# An antibody Fv against a plasmid stabilization protein

The target is a plasmid stabilization protein from Hyphomicrobiales.

Target sequence: MTKAIVYSSRAREDVLDIWYWIAKNSGLSTADKIIEQIENRISRLADHPEMGPARPDIAETARMLVVERWLVLYATDGDAVRVVRVVDGVVDLRRVGWDV

Starting heavy (HC) and light (LC) variable domains, each numbered sequentially: VH: EVQLVESGGGLVQPGGSLRLSCAASGFTISDFPMNWVRQAPGKGLEWVGEIRRYPDTVTTHYAESVKGRFTISRDDSKNSLYLQMNSLKTEDTAVYYCARLNRSGGDYYDPSYYIAPWGQGTTVTVSS VL: DIVMTQTPLSLSVTPGQPASISCKSSQSLLILGTMQLLNWVLQKPGQSPQRLIYEASYRDSGVPDRFSGSGSGTDFTLKISRVEAEDVGVYYCMQVLYGLTFGQGTKLEIK

All structures and binding effects here are computed predictions, not experimental measurements.

## Round 1: HC Tyr54Asp + LC Leu97Ser

In the starting design, the first reference, HC Tyr54 lies against target Asp17, Ile18 and Trp21 and hydrogen-bonds to Trp70. LC Leu97 rests on target Trp19. Following these mutations, the Fv is predicted to bind far more weakly, and the reference stands.

No reliable bound structure emerges. Replacing an aromatic ring with a carboxylate beside target Asp17 plausibly costs packing and adds repulsion, although LC Ser97 may contribute.

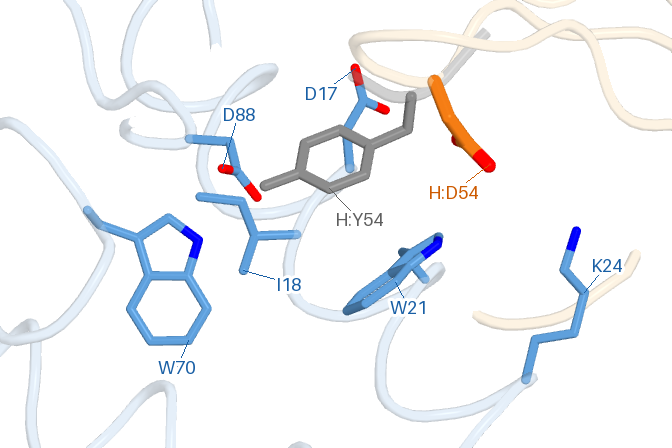
HC Tyr54Asp near target Asp17, Ile18, Trp21 and Trp70, with the old side chain gray, the new orange and target residues blue. Each close-up shows one of several predicted models, with close polar atoms joined by dashes; the text counts only contacts that most of the models share.

## Round 2: HC Ser104Val + LC Leu37Ile

HC Ser104 grazes target Arg12 and Glu13, while LC Leu37 contacts target Leu16. In the computational screen, the pair is predicted to strengthen binding, and the variant becomes the reference.

The HC Val104 backbone hydrogen-bonds to target Glu13, and LC Ile37 stays on target Leu16. LC Gln27 gains a hydrogen bond to target Asp32, while LC Glu55 loses its salt bridge to target Arg12. The β-branched side chains may settle their loops favorably, but neither can be credited alone.

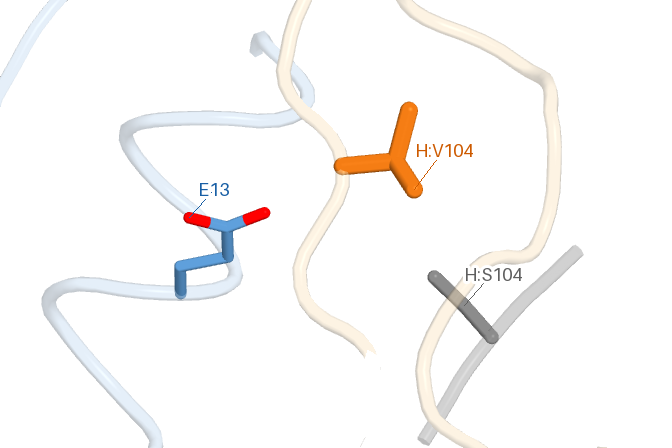
HC Ser104Val beside target Glu13, with the old binder superimposed on the new pose.

## Round 3: LC Ile31Leu + LC Gly99Asp

LC Ile31 sits against target Leu16 and Trp19, and LC Gly99 just reaches target Tyr20. The mutations render the modelled binder about as potent as before and are set aside.

LC Leu31 preserves the hydrophobic contacts. LC Asp99 hydrogen-bonds to target Tyr20 and forms a salt bridge with Lys24. Losses elsewhere, including the bond from LC Gln27 to target Asp32, may offset these gains.

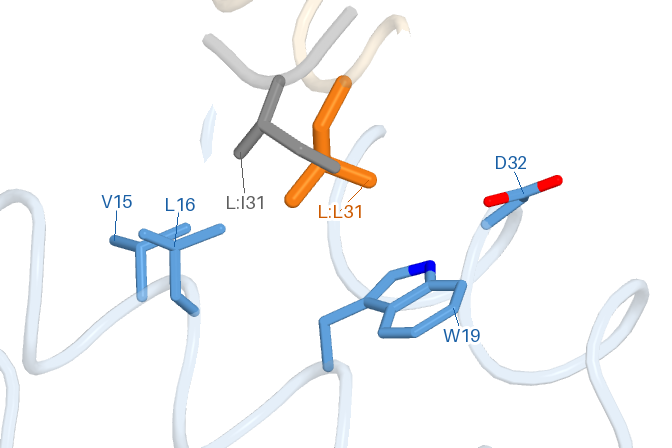
LC Ile31Leu among target Val15, Leu16, Trp19 and Asp32.

## Round 4: HC Tyr113Ile + LC Gly33Pro

HC Tyr113 leans on target Leu16, and LC Gly33 brushes target Glu39. Relative to the reference, the pair makes a roughly equivalent predicted binder and is not kept.

HC Ile113 has no persistent target contact, whereas LC Pro33 meets target Glu39. Either the changes balance or the tyrosine contributes little.

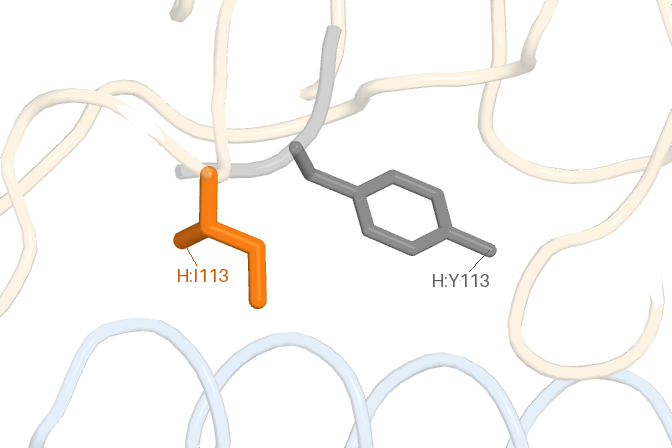
HC Tyr113Ile in superimposed binders, with no target residue near enough to show.

## Round 5: HC Tyr113Asp + LC Leu32Asp

HC Tyr113 contacts target Leu16, while LC Leu32 nestles among target Tyr7, Val15 and Glu39. With both mutations, computed binding is far weaker, and the reference remains.

The complex cannot be modelled with confidence. Since HC position 113 has already tolerated losing its ring, suspicion falls on LC Asp32, which would put a negative charge in a partly hydrophobic site beside target Glu39.

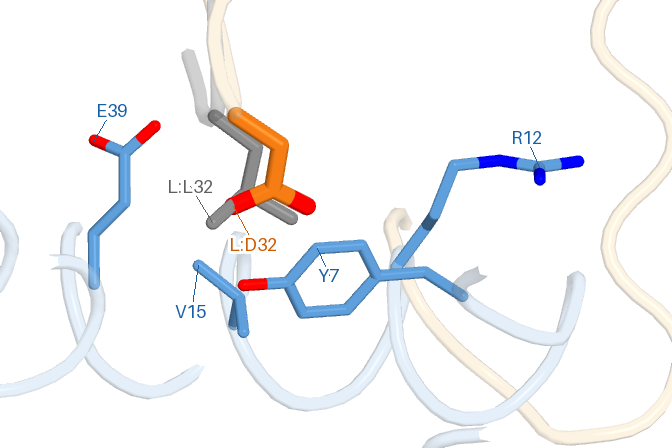
LC Leu32Asp, placed on the earlier pose, near target Tyr7, Arg12, Val15 and Glu39.

## Round 6: HC Val104Tyr + LC Leu97Thr

HC Val104 bonds to target Glu13 through its backbone, and LC Leu97 touches target Trp19. The screen predicts that these mutations weaken binding, so they are dropped.

HC Tyr104 keeps the bond and adds packing against target Glu13, and LC Thr97 still reaches target Trp19. The contacts do not explain the decline, though a smaller, more polar threonine may cover the indole less well.

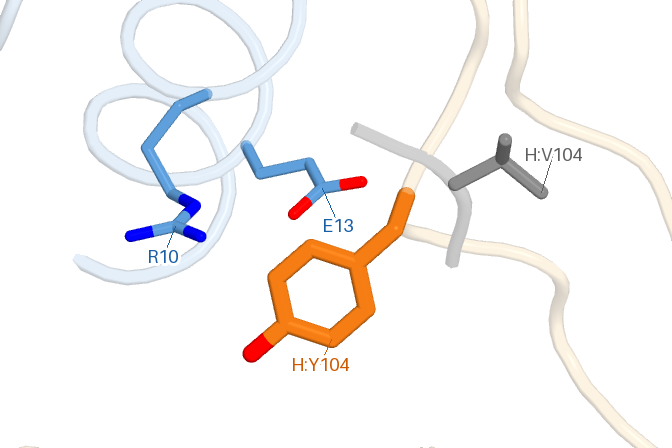
HC Val104Tyr beside target Arg10 and Glu13.

## Round 7: LC Gln27Ser + LC Gly33Ser

LC Gln27 touches target Leu28 and hydrogen-bonds to Asp32, while LC Gly33 skims target Glu39. The serines leave predicted potency essentially unchanged and are not retained.

LC Ser27 loses the hydrogen bond and scarcely reaches target Leu28, but LC Ser33 bonds to target Glu39. One polar contact appears to substitute for another.

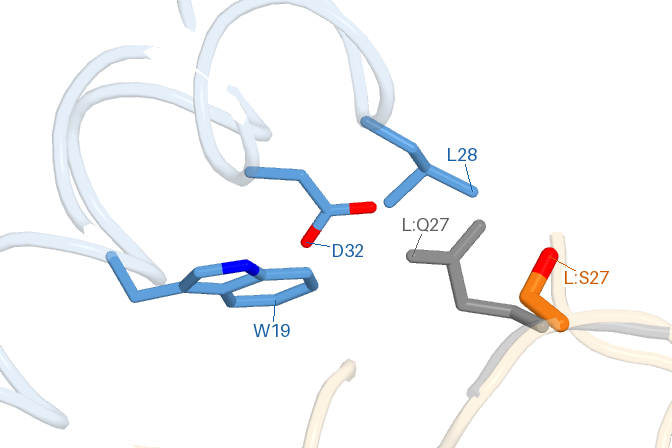
LC Gln27Ser near target Trp19, Leu28 and Asp32.

## Round 8: HC Glu50Met + HC Tyr54Asn

HC Glu50 abuts and hydrogen-bonds to target Tyr20, and HC Tyr54 covers target Asp17, Ile18 and Trp21. Compared with the reference, the variant is a far poorer predicted binder and is discarded.

No dependable pose results. Methionine cannot reproduce the carboxylate's hydrogen bonding, and asparagine lacks the ring's broad surface. Either loss could be responsible, and the latter echoes round 1.

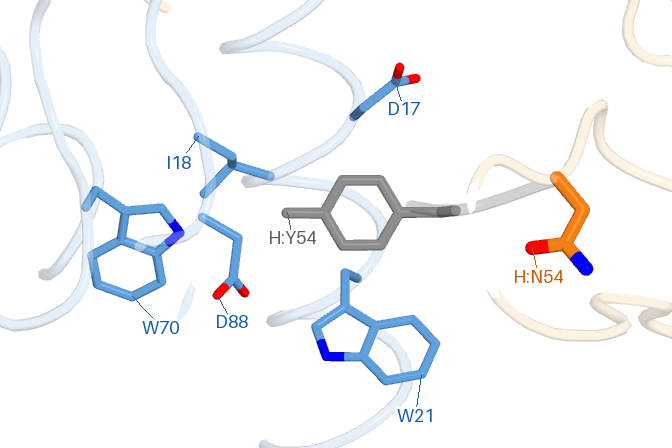
HC Tyr54Asn, placed on the earlier pose, near target Asp17, Ile18, Trp21 and Trp70.

## Round 9: HC Tyr108Ser + LC Ile31Val

HC Tyr108 lies against target Val6 and Arg82, with a backbone hydrogen bond to Arg12. LC Ile31 spans target Leu16 and Trp19. After both are shortened, the Fv is expected to bind about as strongly as before, and the reference holds.

HC Ser108 only grazes target Ser8 and Ser9, and LC Val31 keeps target Leu16 but loses Trp19. The lost contacts may matter little, or new packing of HC Pro55 against target Val91 may compensate.

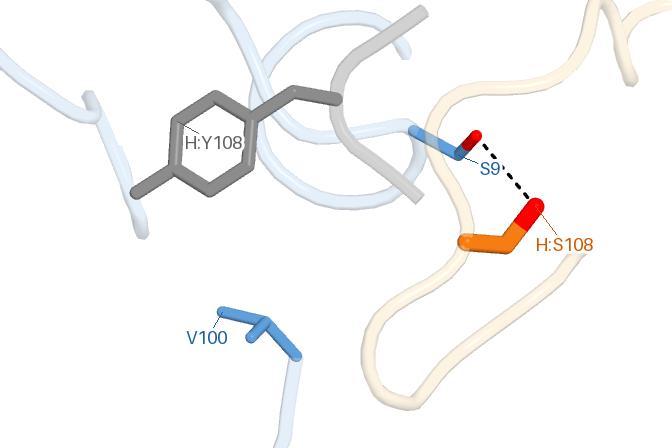
HC Tyr108Ser in superimposed binders, near target Ser9 and Val100.

## Round 10: HC Gly105Ala + HC Gly106Thr

Both glycines lightly touch target Ser9, and HC Gly105 also brushes target Glu13. In the screen, the mutations leave predicted binding about the same and are not adopted.

HC Ala105 gains a backbone hydrogen bond to target Arg12, while HC Thr106 remains marginal. HC Val104 loses its bond to target Glu13, suggesting that the loop merely exchanges contacts.

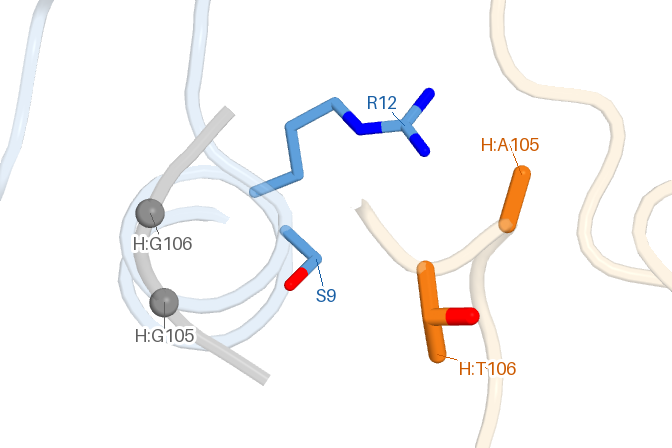
HC Gly105Ala + HC Gly106Thr in superimposed binders, beside target Ser9 and Arg12.

## Round 11: HC Asp110Trp + LC Leu32Trp

HC Asp110 makes a backbone hydrogen bond to target Arg12, and LC Leu32 contacts target Tyr7, Val15 and Glu39. The tryptophans render the binder less potent in the prediction and are rejected.

HC Trp110 lies against target Arg12 and Leu16. LC Trp32 reaches target Val15, Leu16, Ile35 and Glu39, hydrogen-bonding to the last. However, LC Ile31 loses target Leu16, and HC His61 loses its bond to target Tyr20. The bulky rings may disturb an established fit.

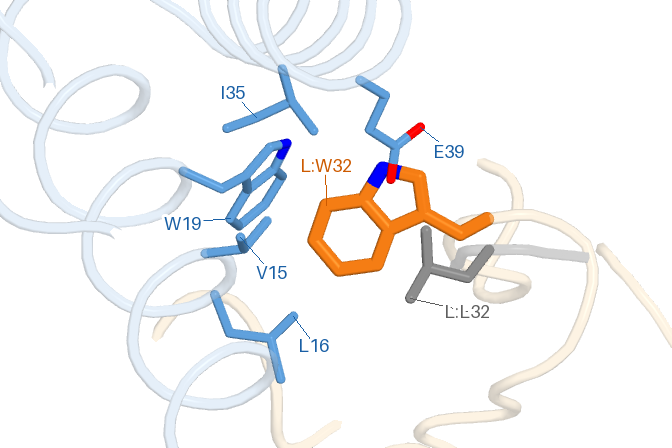
LC Leu32Trp in superimposed binders, among target Val15, Leu16, Trp19, Ile35 and Glu39.

## Round 12: HC Glu50Leu + HC Tyr108Leu

HC Glu50 hydrogen-bonds to target Tyr20, and HC Tyr108 engages target Val6, Arg12 and Arg82. Relative to the reference, the leucines make a far poorer predicted binder, and neither is kept.

The binding geometry becomes uncertain. Because HC position 108 has tolerated serine, the likelier cause is HC Leu50, whose side chain cannot bond to the hydroxyl of target Tyr20.

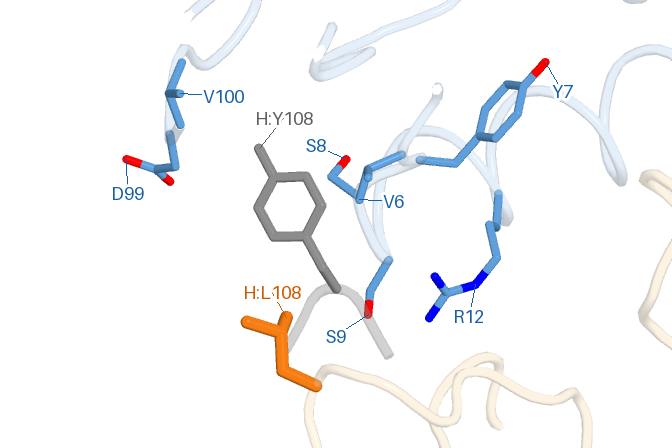
HC Tyr108Leu, placed on the earlier pose, near target Val6, Tyr7, Ser8, Ser9 and Arg12.

## Round 13: HC Tyr108Gly + HC Tyr113Glu

The HC Tyr108 ring lies by target Val6 and Arg82, and HC Tyr113 by target Leu16. Following their replacement, modelled binding is about as strong as before, and the reference is unchanged.

Neither new residue holds a steady target contact. The pose shifts, with HC Tyr54 bonding to target Trp70. Both replaced tyrosines thus seem dispensable, which further implicates LC Leu32Asp in round 5 and HC Glu50Leu in round 12.

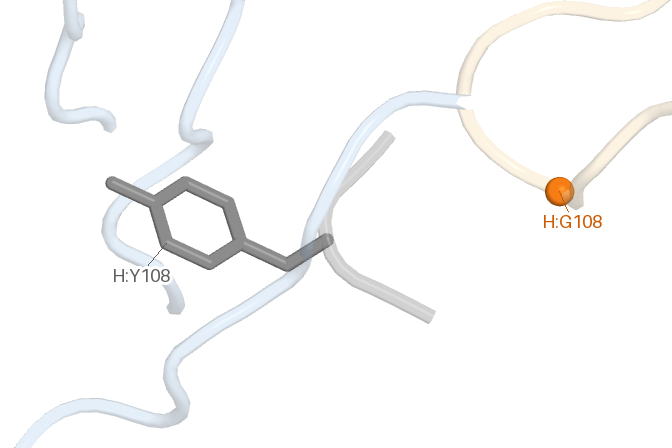
HC Tyr108Gly in superimposed binders, with no target residue near enough to show.

## Round 14: HC Tyr109Leu + LC Met35Val

HC Tyr109 grazes target Arg12, while LC Met35 lies across target Arg12 and Leu16. The screen predicts greatly weakened binding, and the pair is dropped.

HC Leu109 just reaches target Ser9, and LC Val35 retains target Arg12 but loses Leu16. Methionine's reach may be needed here, although the tyrosine could also support its own loop.

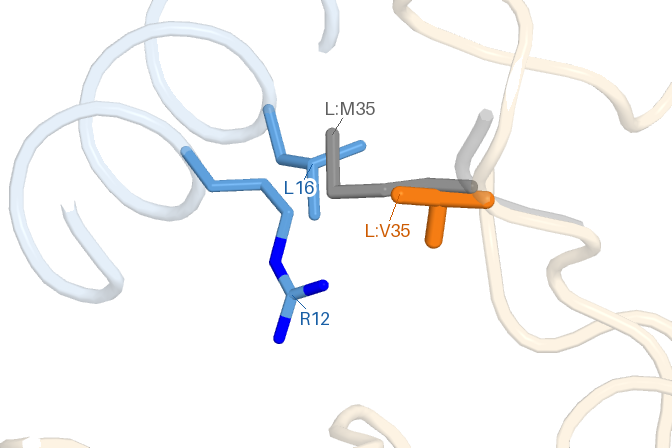
LC Met35Val beside target Arg12 and Leu16.

## Round 15: HC Gly105Ala + LC Gly99Asp

HC Gly105 skims target Ser9 and Glu13, and LC Gly99 scarcely meets target Tyr20. The mutations render the modelled binder more potent, and it becomes the reference.

HC Ala105 makes a backbone hydrogen bond to target Arg12, while LC Asp99 bonds to target Tyr20 and pairs with Lys24. Each mutation appeared earlier without net gain. They may need each other, or their former partners, HC Gly106Thr and LC Ile31Leu, may have masked a benefit.

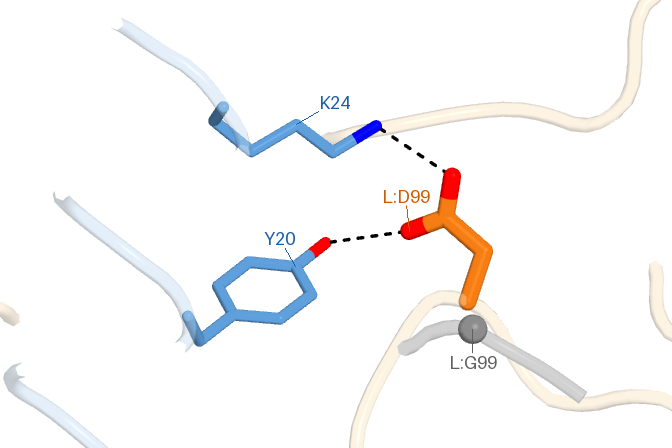
LC Gly99Asp beside target Tyr20 and Lys24.

## Round 16: HC Val104Asp + HC Asp107Leu

HC Val104 now rests against target Ser9, Arg12 and Glu13, and HC Asp107 hydrogen-bonds to the backbone of target Ser9. Against the reference, the variant is a roughly equivalent predicted binder and is not adopted.

HC Asp104 only brushes target Glu13, as HC Leu107 does target Ser9. Contacts thin without evident cost, suggesting a tolerant stretch of loop.

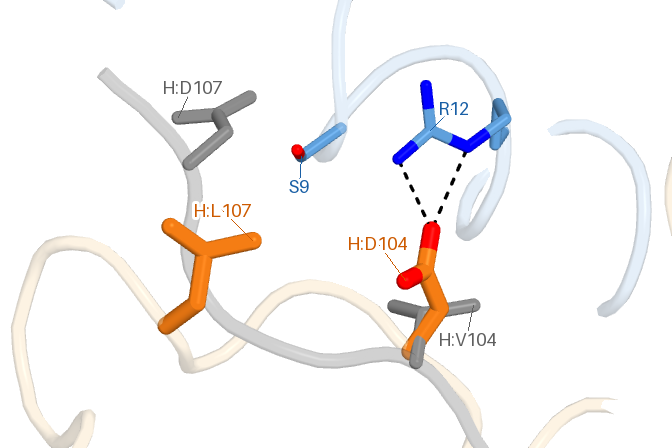
HC Val104Asp + HC Asp107Leu in superimposed binders, near target Ser9 and Arg12.

## What the target wants from a binder

The best design comes from round 15 and carries HC Ser104Val + HC Gly105Ala + LC Leu37Ile + LC Gly99Asp. It is predicted to bind far better than the start, with a confidently modelled interface.

Final sequence: VH: EVQLVESGGGLVQPGGSLRLSCAASGFTISDFPMNWVRQAPGKGLEWVGEIRRYPDTVTTHYAESVKGRFTISRDDSKNSLYLQMNSLKTEDTAVYYCARLNRVAGDYYDPSYYIAPWGQGTTVTVSS VL: DIVMTQTPLSLSVTPGQPASISCKSSQSLLILGTMQILNWVLQKPGQSPQRLIYEASYRDSGVPDRFSGSGSGTDFTLKISRVEAEDVGVYYCMQVLYDLTFGQGTKLEIK

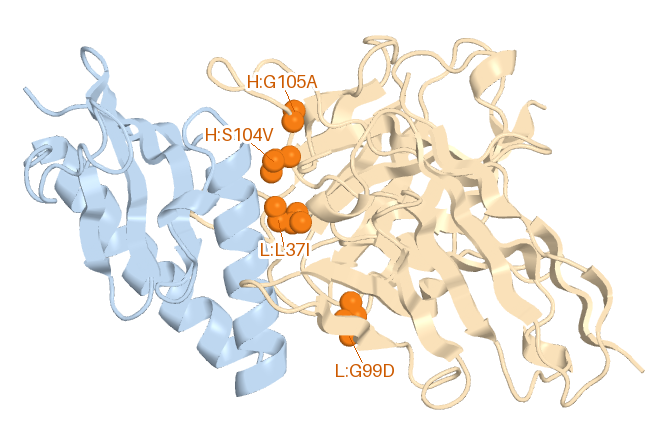
The final complex, with the target pale blue, the binder pale orange and side chains that differ from the start as orange spheres.

The predictions favor hydrophobic cover for target Val15, Leu16 and Trp19, supplied by aliphatic side chains at LC positions 31, 32, 35, 37 and 97. Leucine seems preferred at LC 32 and 97, and the long methionine at LC 35. An aromatic HC Tyr54 covers target Ile18 and Trp21, while LC Tyr98, never varied, spans the helix from target Trp19 to Lys24.

They also favor matched polar partners: HC Glu50 and LC Asp99 for target Tyr20, the same aspartate for target Lys24, and the backbone at HC Ala105 for target Arg12. HC Arg52 and Arg103, likewise unvaried, form salt bridges with target Asp17.

HC positions 108 and 113 appear permissive. Although paired mutations leave individual effects uncertain, the predictions argue against small polar residues at HC 54, nonpolar ones at HC 50, negative charge or bulk at LC 32, and shortening LC 35. Added contacts alone do not ensure stronger predicted binding.